# Nanobody substitutions against a HEPN domain-containing protein

Target, a HEPN domain-containing protein from Thermococci: MVNLDELKVNAQEYLEDADYLYNKGHYNSALNLYFKALVAICDYIILRDTGKLPRNHTERFRILEEKYPDIYDIVDFHFNNYRKAYLMRATKEWVEVLKNDVHNLYSQL

Starting nanobody: QVQLVETGGGLVQAGGSLRLSCAASGNISSILLMGWFRQAPGKQRELVAAITRKGGKTYADSVKGRFTISRDNTKGSVYLQMNSLKPEDTAVYYCAALVDTPRGDLEFYWGRGTQVTVSS

A model of the two together, with the target as the first chain:
Amino acid sequence: MVNLDELKVNAQEYLEDADYLYNKGHYNSALNLYFKALVAICDYIILRDTGKLPRNHTERFRILEEKYPDIYDIVDFHFNNYRKAYLMRATKEWVEVLKNDVHNLYSQL
Amino acid sequence: QVQLVETGGGLVQAGGSLRLSCAASGNISSILLMGWFRQAPGKQRELVAAITRKGGKTYADSVKGRFTISRDNTKGSVYLQMNSLKPEDTAVYYCAALVDTPRGDLEFYWGRGTQVTVSS
């Protein structure tokens, strides 16, 4: 079972690798790693405050919507767009918004 | 299908303030996010700030604490309050909207841009 320290390390590593790929113009790859970082950050916050990890995305979003509405709005926006991006390439501009949101959330840990 | 018109650019001294406005028209119900990007001469266009339909805000690190984005969903307008302006903020500022198209694709629409010039 992953603990707080491991979640933070995972988020940091995903962010560093995502930034590297973003700067190379590999926006699809960066997108995926920014999402892994985002999930790790959300799970860190939930575990820190409640003592439990979400079992799945549905439970994660339910907890975020109830307890962290500002985080929920950002995560929900990106996750809905991520599902649509399955059939298209991610644009630089959308990934840039995501990059900034993930870094902002990470900085609050 | 969505048109964006920026106003409020101009010349200002360093340390000054400007307020940019962007009015959206057309199918504004399809807009998922609005925001501002900027492009200085010889540089790539970069994010400044963005706001989701529900009010979630994103800022570039270079403008945090100085710029504030806000949105009037009833008018389809987005605003950028720019305080403590620096010469490095000199750029063409573009209003942008991320739109959910009828095909189900996500597409950015762009305004023509407004020049902001910050003199030292």

The site was mostly helical. Target Phe77 met binder Leu33, Thr52 and Leu98, with target Asn81, Lys84 and Met88 beside CDR3. Target Glu93 to Asp101 faced the framework, CDR2 Thr58 and CDR3 Phe108. Numbering is sequential along each chain rather than by an antibody scheme.

All structures and outcomes here were computed, and none was measured. Each step altered the binder, starting from the best design so far.

## Step 1. Positions 54, 58 and 98

The variant with tyrosine in place of Lys54, histidine in place of Thr58 and threonine in place of Leu98 was predicted to be strongly affinity-lowering. No reliable complex emerged. The original residues had touched target Asp73, the Val97–Asp101 stretch and Phe77, respectively, and no single substitution could be blamed.

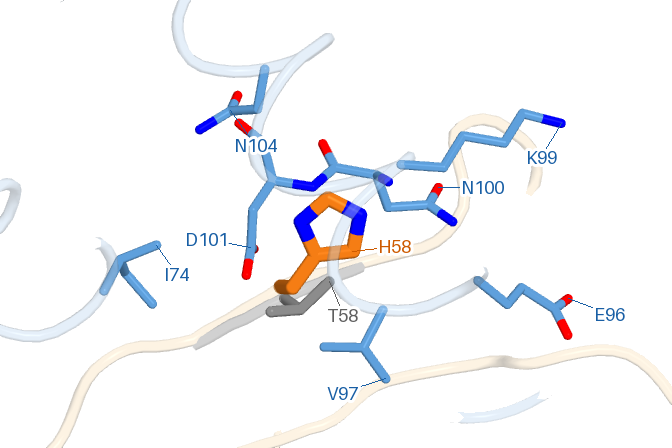
Histidine in place of Thr58, overlaid on the earlier pose near target Val97, Asn100 and Asp101, with the old side chain gray, the new orange and the target blue. These views use one predicted model apiece and draw its polar contacts as dashes; the text follows the consensus of the predictions, so the two can differ.

## Step 2. Position 58

As far as predicted binding went, isoleucine in place of Thr58 was highly detrimental. This CDR2 threonine had packed against target Val97, Asn100 and Asp101 and hydrogen-bonded to Asp101. Isoleucine, larger and lacking a hydroxyl, gave no dependable pose, suggesting a need for a small polar residue.

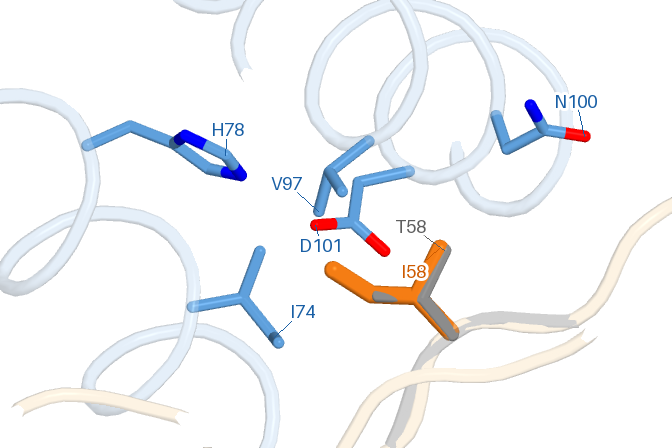
Isoleucine in place of Thr58, overlaid on the earlier pose near target Val97, Asn100 and Asp101.

## Step 3. Positions 58 and 106

With valine in place of Thr58 and alanine in place of Leu106, predicted affinity fell far below the best design so far. Valine kept threonine's shape but lost the target Asp101 hydrogen bond and Val97 contact. Alanine hardly reached target Asn81, Lys84 and Met88, where leucine had packed. Either loss could have mattered.

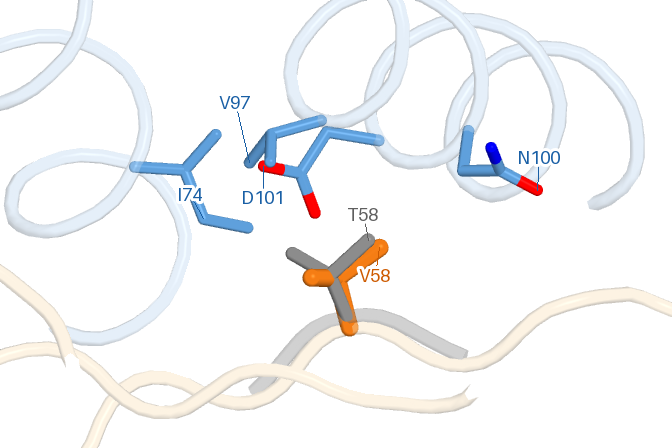
Valine in place of Thr58, with target Val97, Asn100 and Asp101.

## Step 4. Positions 54, 59 and 106

With tyrosine in place of Lys54, glutamine in place of Tyr59 and tyrosine in place of Leu106, predicted engagement faded sharply. The complex could not be modelled reliably. Tyr59 had only grazed target Asn100, so the new rings near target Asp73 and Lys84 were plausible but unproven causes.

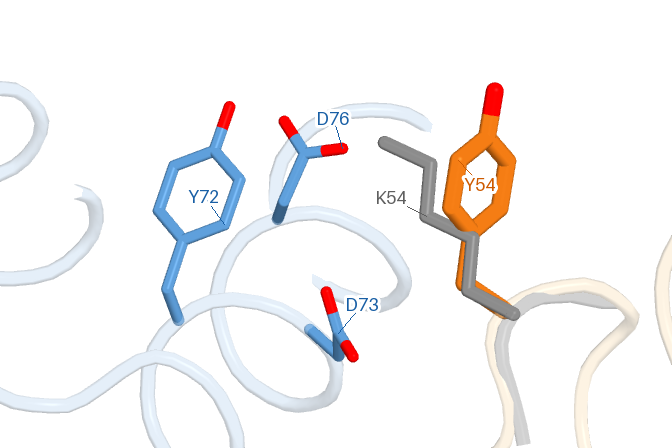
Tyrosine in place of Lys54, overlaid on the earlier pose near target Asp73 and Asp76.

## Step 5. Position 56

Arginine in place of Gly56 roughly paralleled the best design so far in predicted binding and was not kept. Glycine had only brushed target Ile74, whereas arginine packed on Asp73 and Ile74 and formed a salt bridge with Asp101. Binder Leu32 gained target Phe77 while Thr58 lost target Val97. The added contacts brought no clear benefit.

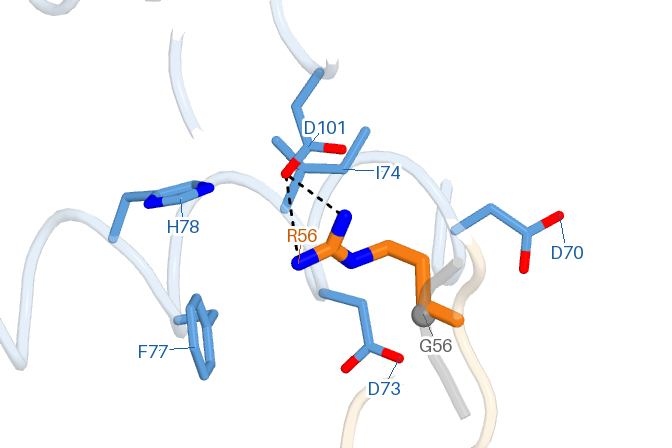
Arginine in place of Gly56, with target Asp73, Ile74 and Asp101.

## Step 6. Positions 52, 106 and 108

Serine in place of Thr52, isoleucine in place of Leu106 and aspartate in place of Phe108 were together modelled as severely affinity-lowering. No convincing pose remained. Phe108 had rested on target Glu93 and Trp94, where aspartate might introduce repulsion, though the changes beside target Phe77 and Lys84 could have contributed.

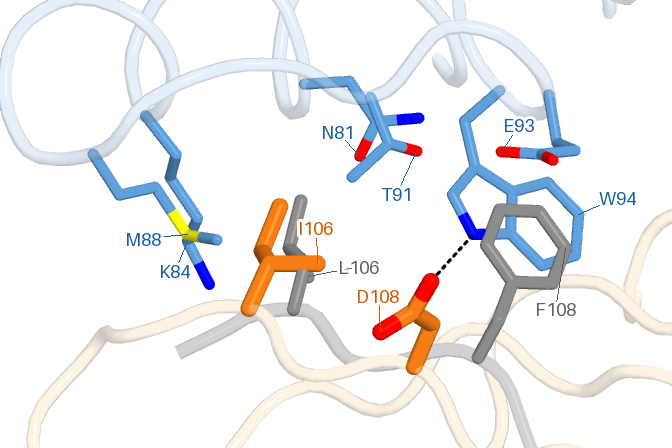
Isoleucine in place of Leu106 and aspartate in place of Phe108, with target Lys84, Glu93 and Trp94.

## Step 7. Positions 33, 58 and 106

For predicted binding, tryptophan in place of Leu33, lysine in place of Thr58 and histidine in place of Leu106 were very detrimental. The binder found no settled placement. Larger side chains facing target Phe77, Asp101 and Lys84 may have crowded the interface.

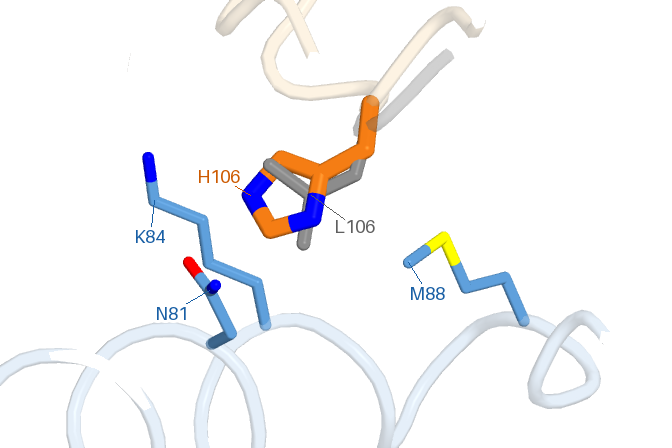
Histidine in place of Leu106, overlaid on the earlier pose near target Asn81, Lys84 and Met88.

## Step 8. Position 108

Tyrosine in place of Phe108 left predicted affinity greatly diminished. A single added hydroxyl was enough to prevent a reliable pose, suggesting that the ring's seat against target Glu93 and Trp94 tolerated little extra size or polarity.

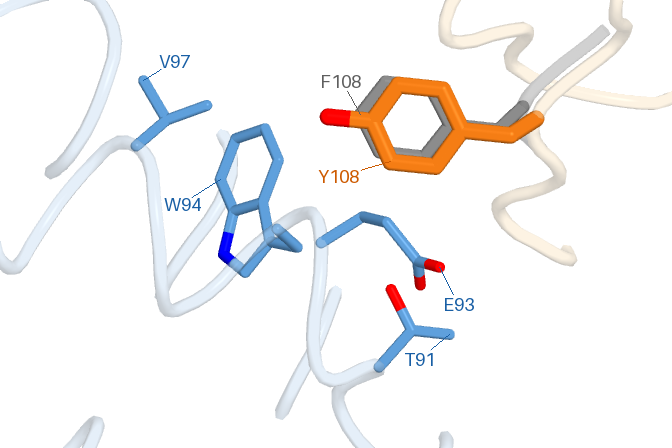
Tyrosine in place of Phe108, with target Glu93 and Trp94.

## Step 9. Position 100

With serine in place of Asp100, predicted engagement intensified, and this became the best design so far. The CDR3 aspartate had formed a salt bridge with target Lys84, which serine scarcely touched. The contacts did not explain the gain, although an exposed salt bridge may not repay the cost of shedding water.

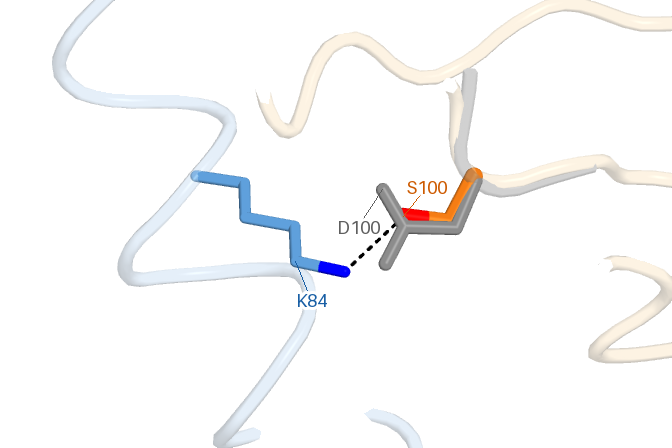
Serine in place of Asp100, with target Lys84.

## Step 10. Positions 56, 105 and 106

The variant with valine in place of Gly56, glycine in place of Asp105 and isoleucine in place of Leu106 outperformed the best design so far in predicted binding and was carried forward. Valine packed on target Asp73 and Ile74, replacing a backbone hydrogen bond to Asp73. Isoleucine kept target Asn81 and traded Met88 for Lys84, Ala85 and Trp94, while position 105 stayed peripheral.

Binder Lys54 switched its salt bridge from target Asp76 to Asp73, and binder Thr58 and Leu98 lost target Val97 and Phe77, respectively. Added packing may have helped, but no substitution was isolated.

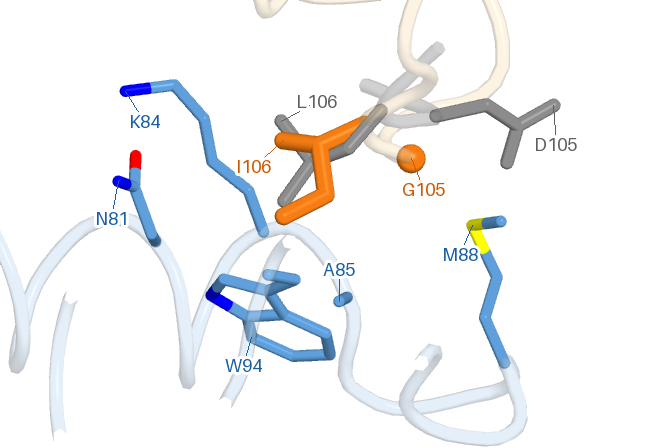
Isoleucine in place of Leu106 and glycine in place of Asp105, with target Asn81, Lys84, Ala85 and Trp94.

## Step 11. Positions 59 and 106

Phenylalanine in place of Tyr59 with asparagine in place of Ile106 was predicted to be affinity-enhancing, and both were kept. Position 59 still only skimmed target Asn100. Asparagine gave up some packing but hydrogen-bonded to target Asn81 and Lys84, polar partners suited to its amide. Binder Ser100 also bonded to Lys84, and the Thr58 and Leu98 contacts returned.

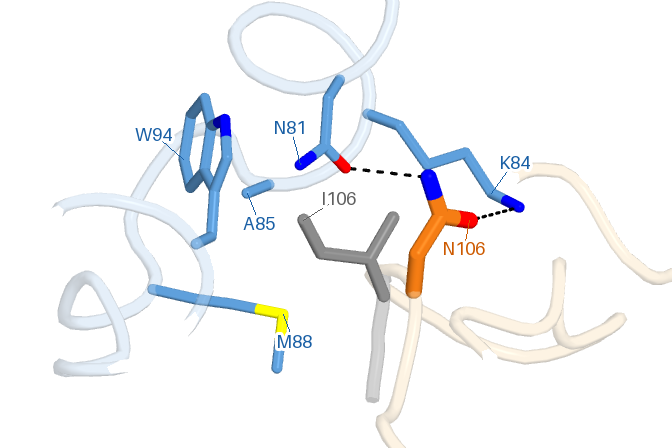
Asparagine in place of Ile106, with target Asn81 and Lys84.

## Step 12. Positions 32, 100 and 105

In terms of predicted binding, isoleucine in place of Leu32, aspartate in place of Ser100 and aspartate in place of Gly105 were detrimental. The new residues gained packing on target Phe77, a Lys84 salt bridge and packing on Met88, respectively. However, binder Leu98 left Phe77 and binder Thr101 lost a backbone hydrogen bond to Lys84, hinting at a less favorable CDR3 shape.

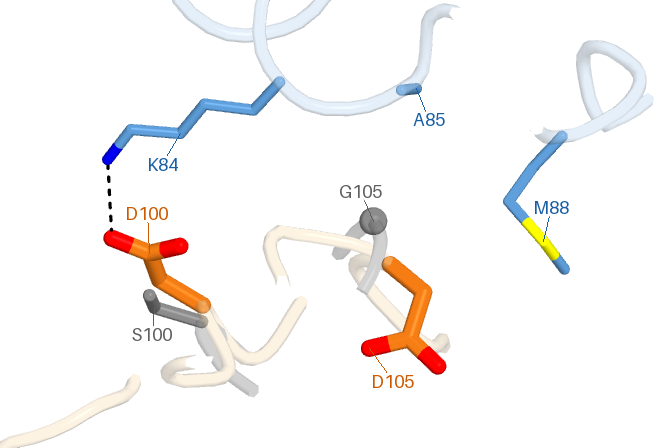
Aspartates in place of Ser100 and Gly105, with target Lys84 and Met88.

## Step 13. Positions 32 and 59

Tyrosine in place of Leu32 with leucine in place of Phe59 sharply diminished predicted affinity. Position 59 remained marginal. Leu32 had grazed target Phe77, but tyrosine packed against and hydrogen-bonded to target Lys84. Binder Ser100 and Thr101 lost their bonds to that lysine, so tyrosine may have competed with CDR3.

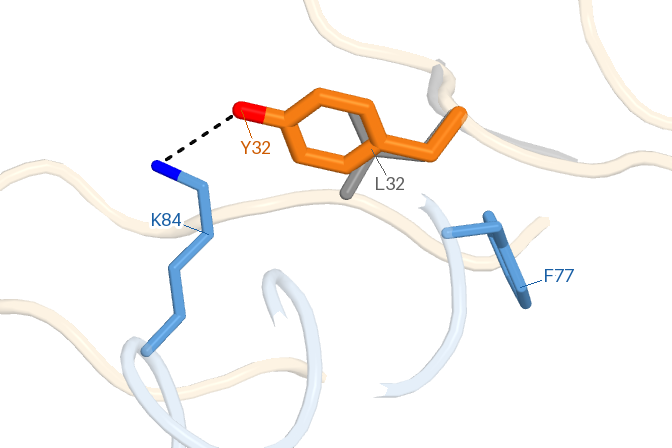
Tyrosine in place of Leu32, with target Phe77 and Lys84.

## Step 14. Positions 98 and 100

With glycine in place of Leu98 and aspartate in place of Ser100, predicted engagement faded. Glycine gave up the packing on target Phe77, though binder Leu33 gained target Trp94. As in step 12, aspartate's salt bridge to target Lys84 came with the loss of binder Thr101's backbone bond.

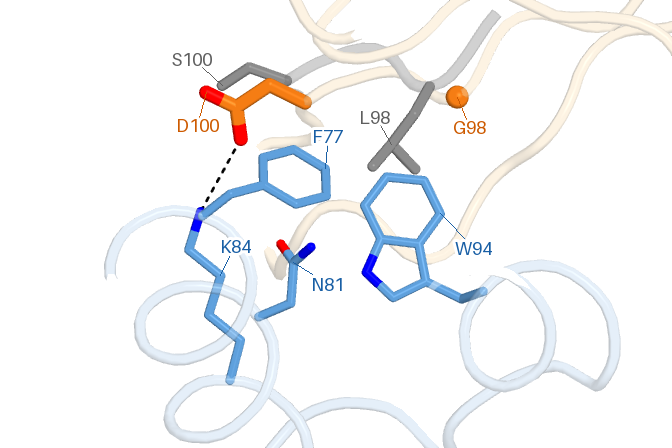
Glycine in place of Leu98 and aspartate in place of Ser100, with target Phe77 and Lys84.

## Step 15. Position 106

Valine in place of Asn106 underperformed the best design so far in predicted binding. It still packed on target Lys84 but could not hydrogen-bond to it or Asn81. Binder Ser100 and Thr101 also lost their Lys84 bonds, and Leu98 left target Phe77. This lone substitution suggested that asparagine helped organize CDR3.

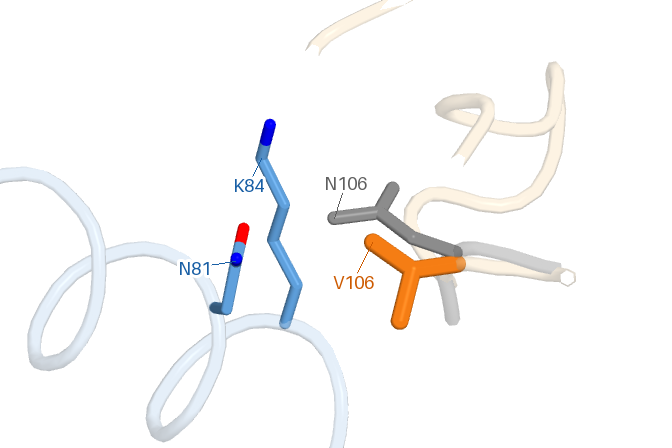
Valine in place of Asn106, with target Asn81 and Lys84.

## Step 16. Positions 33, 104 and 108

Proline in place of Leu33, aspartate in place of Gly104 and serine in place of Phe108 were computed to be heavily affinity-lowering. Proline kept target Phe77 and added Trp94, but serine offered only a hydrogen bond to Trp94 where a ring had packed. Binder positions 101 and 104 lost their backbone bonds to target Lys84. New packing elsewhere, on target Trp94 and Val97, apparently did not compensate.

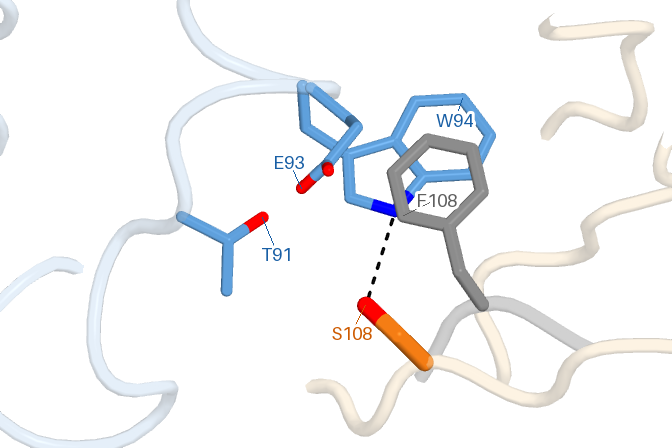
Serine in place of Phe108, with target Glu93 and Trp94.

## Step 17. Positions 33 and 105

For modelled binding, arginine in place of Leu33 with alanine in place of Gly105 was highly detrimental. Arginine kept target Phe77, reached Val97 and formed a salt bridge with Asp101, while alanine packed on Met88. The binder shifted, however, and Thr52 left target Phe77 while Lys54 and Val56 lost contacts with target Asp73. Accommodating the long arginine may have displaced CDR2.

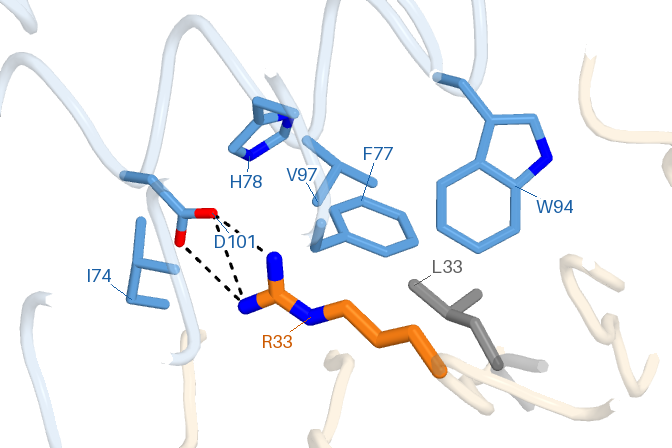
Arginine in place of Leu33, with target Phe77, Val97 and Asp101.

## What the predictions favor

The best design overall came from step 11 and carried Val56, Phe59, Ser100, Gly105 and Asn106. Its predicted binding was far better than the starting design's, with a confidently modelled interface.

Final nanobody: QVQLVETGGGLVQAGGSLRLSCAASGNISSILLMGWFRQAPGKQRELVAAITRKGVKTFADSVKGRFTISRDNTKGSVYLQMNSLKPEDTAVYYCAALVSTPRGGNEFYWGRGTQVTVSS

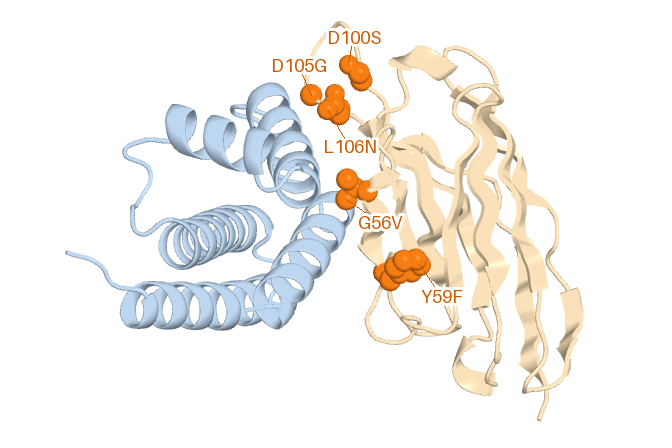
The final complex, with the target pale blue, the binder pale orange and side chains that differ from the start as orange spheres.

The predictions favored small polar threonine at binder position 58, bonding to target Asp101, and phenylalanine at 108 against target Glu93 and Trp94. Binder Leu33, Thr52 and Leu98 covered target Phe77, while Lys54 paired with target Asp73 and Asp76 and Val56 packed on target Asp73 and Ile74. Framework Phe37, Arg45, Leu47 and Trp110, never varied, supported the interface along target Lys92 to Asn100.

Around target Lys84, the predictions favored neutral hydrogen-bonding partners: binder Ser100, Asn106 and the backbones of Thr101 and Gly104. They argued against a nonpolar replacement at 58, tyrosine at 108, aspartate at 100 and, less certainly, bulky residues at 32 or 33. No variant that added a salt bridge through a new side chain was predicted to bind better.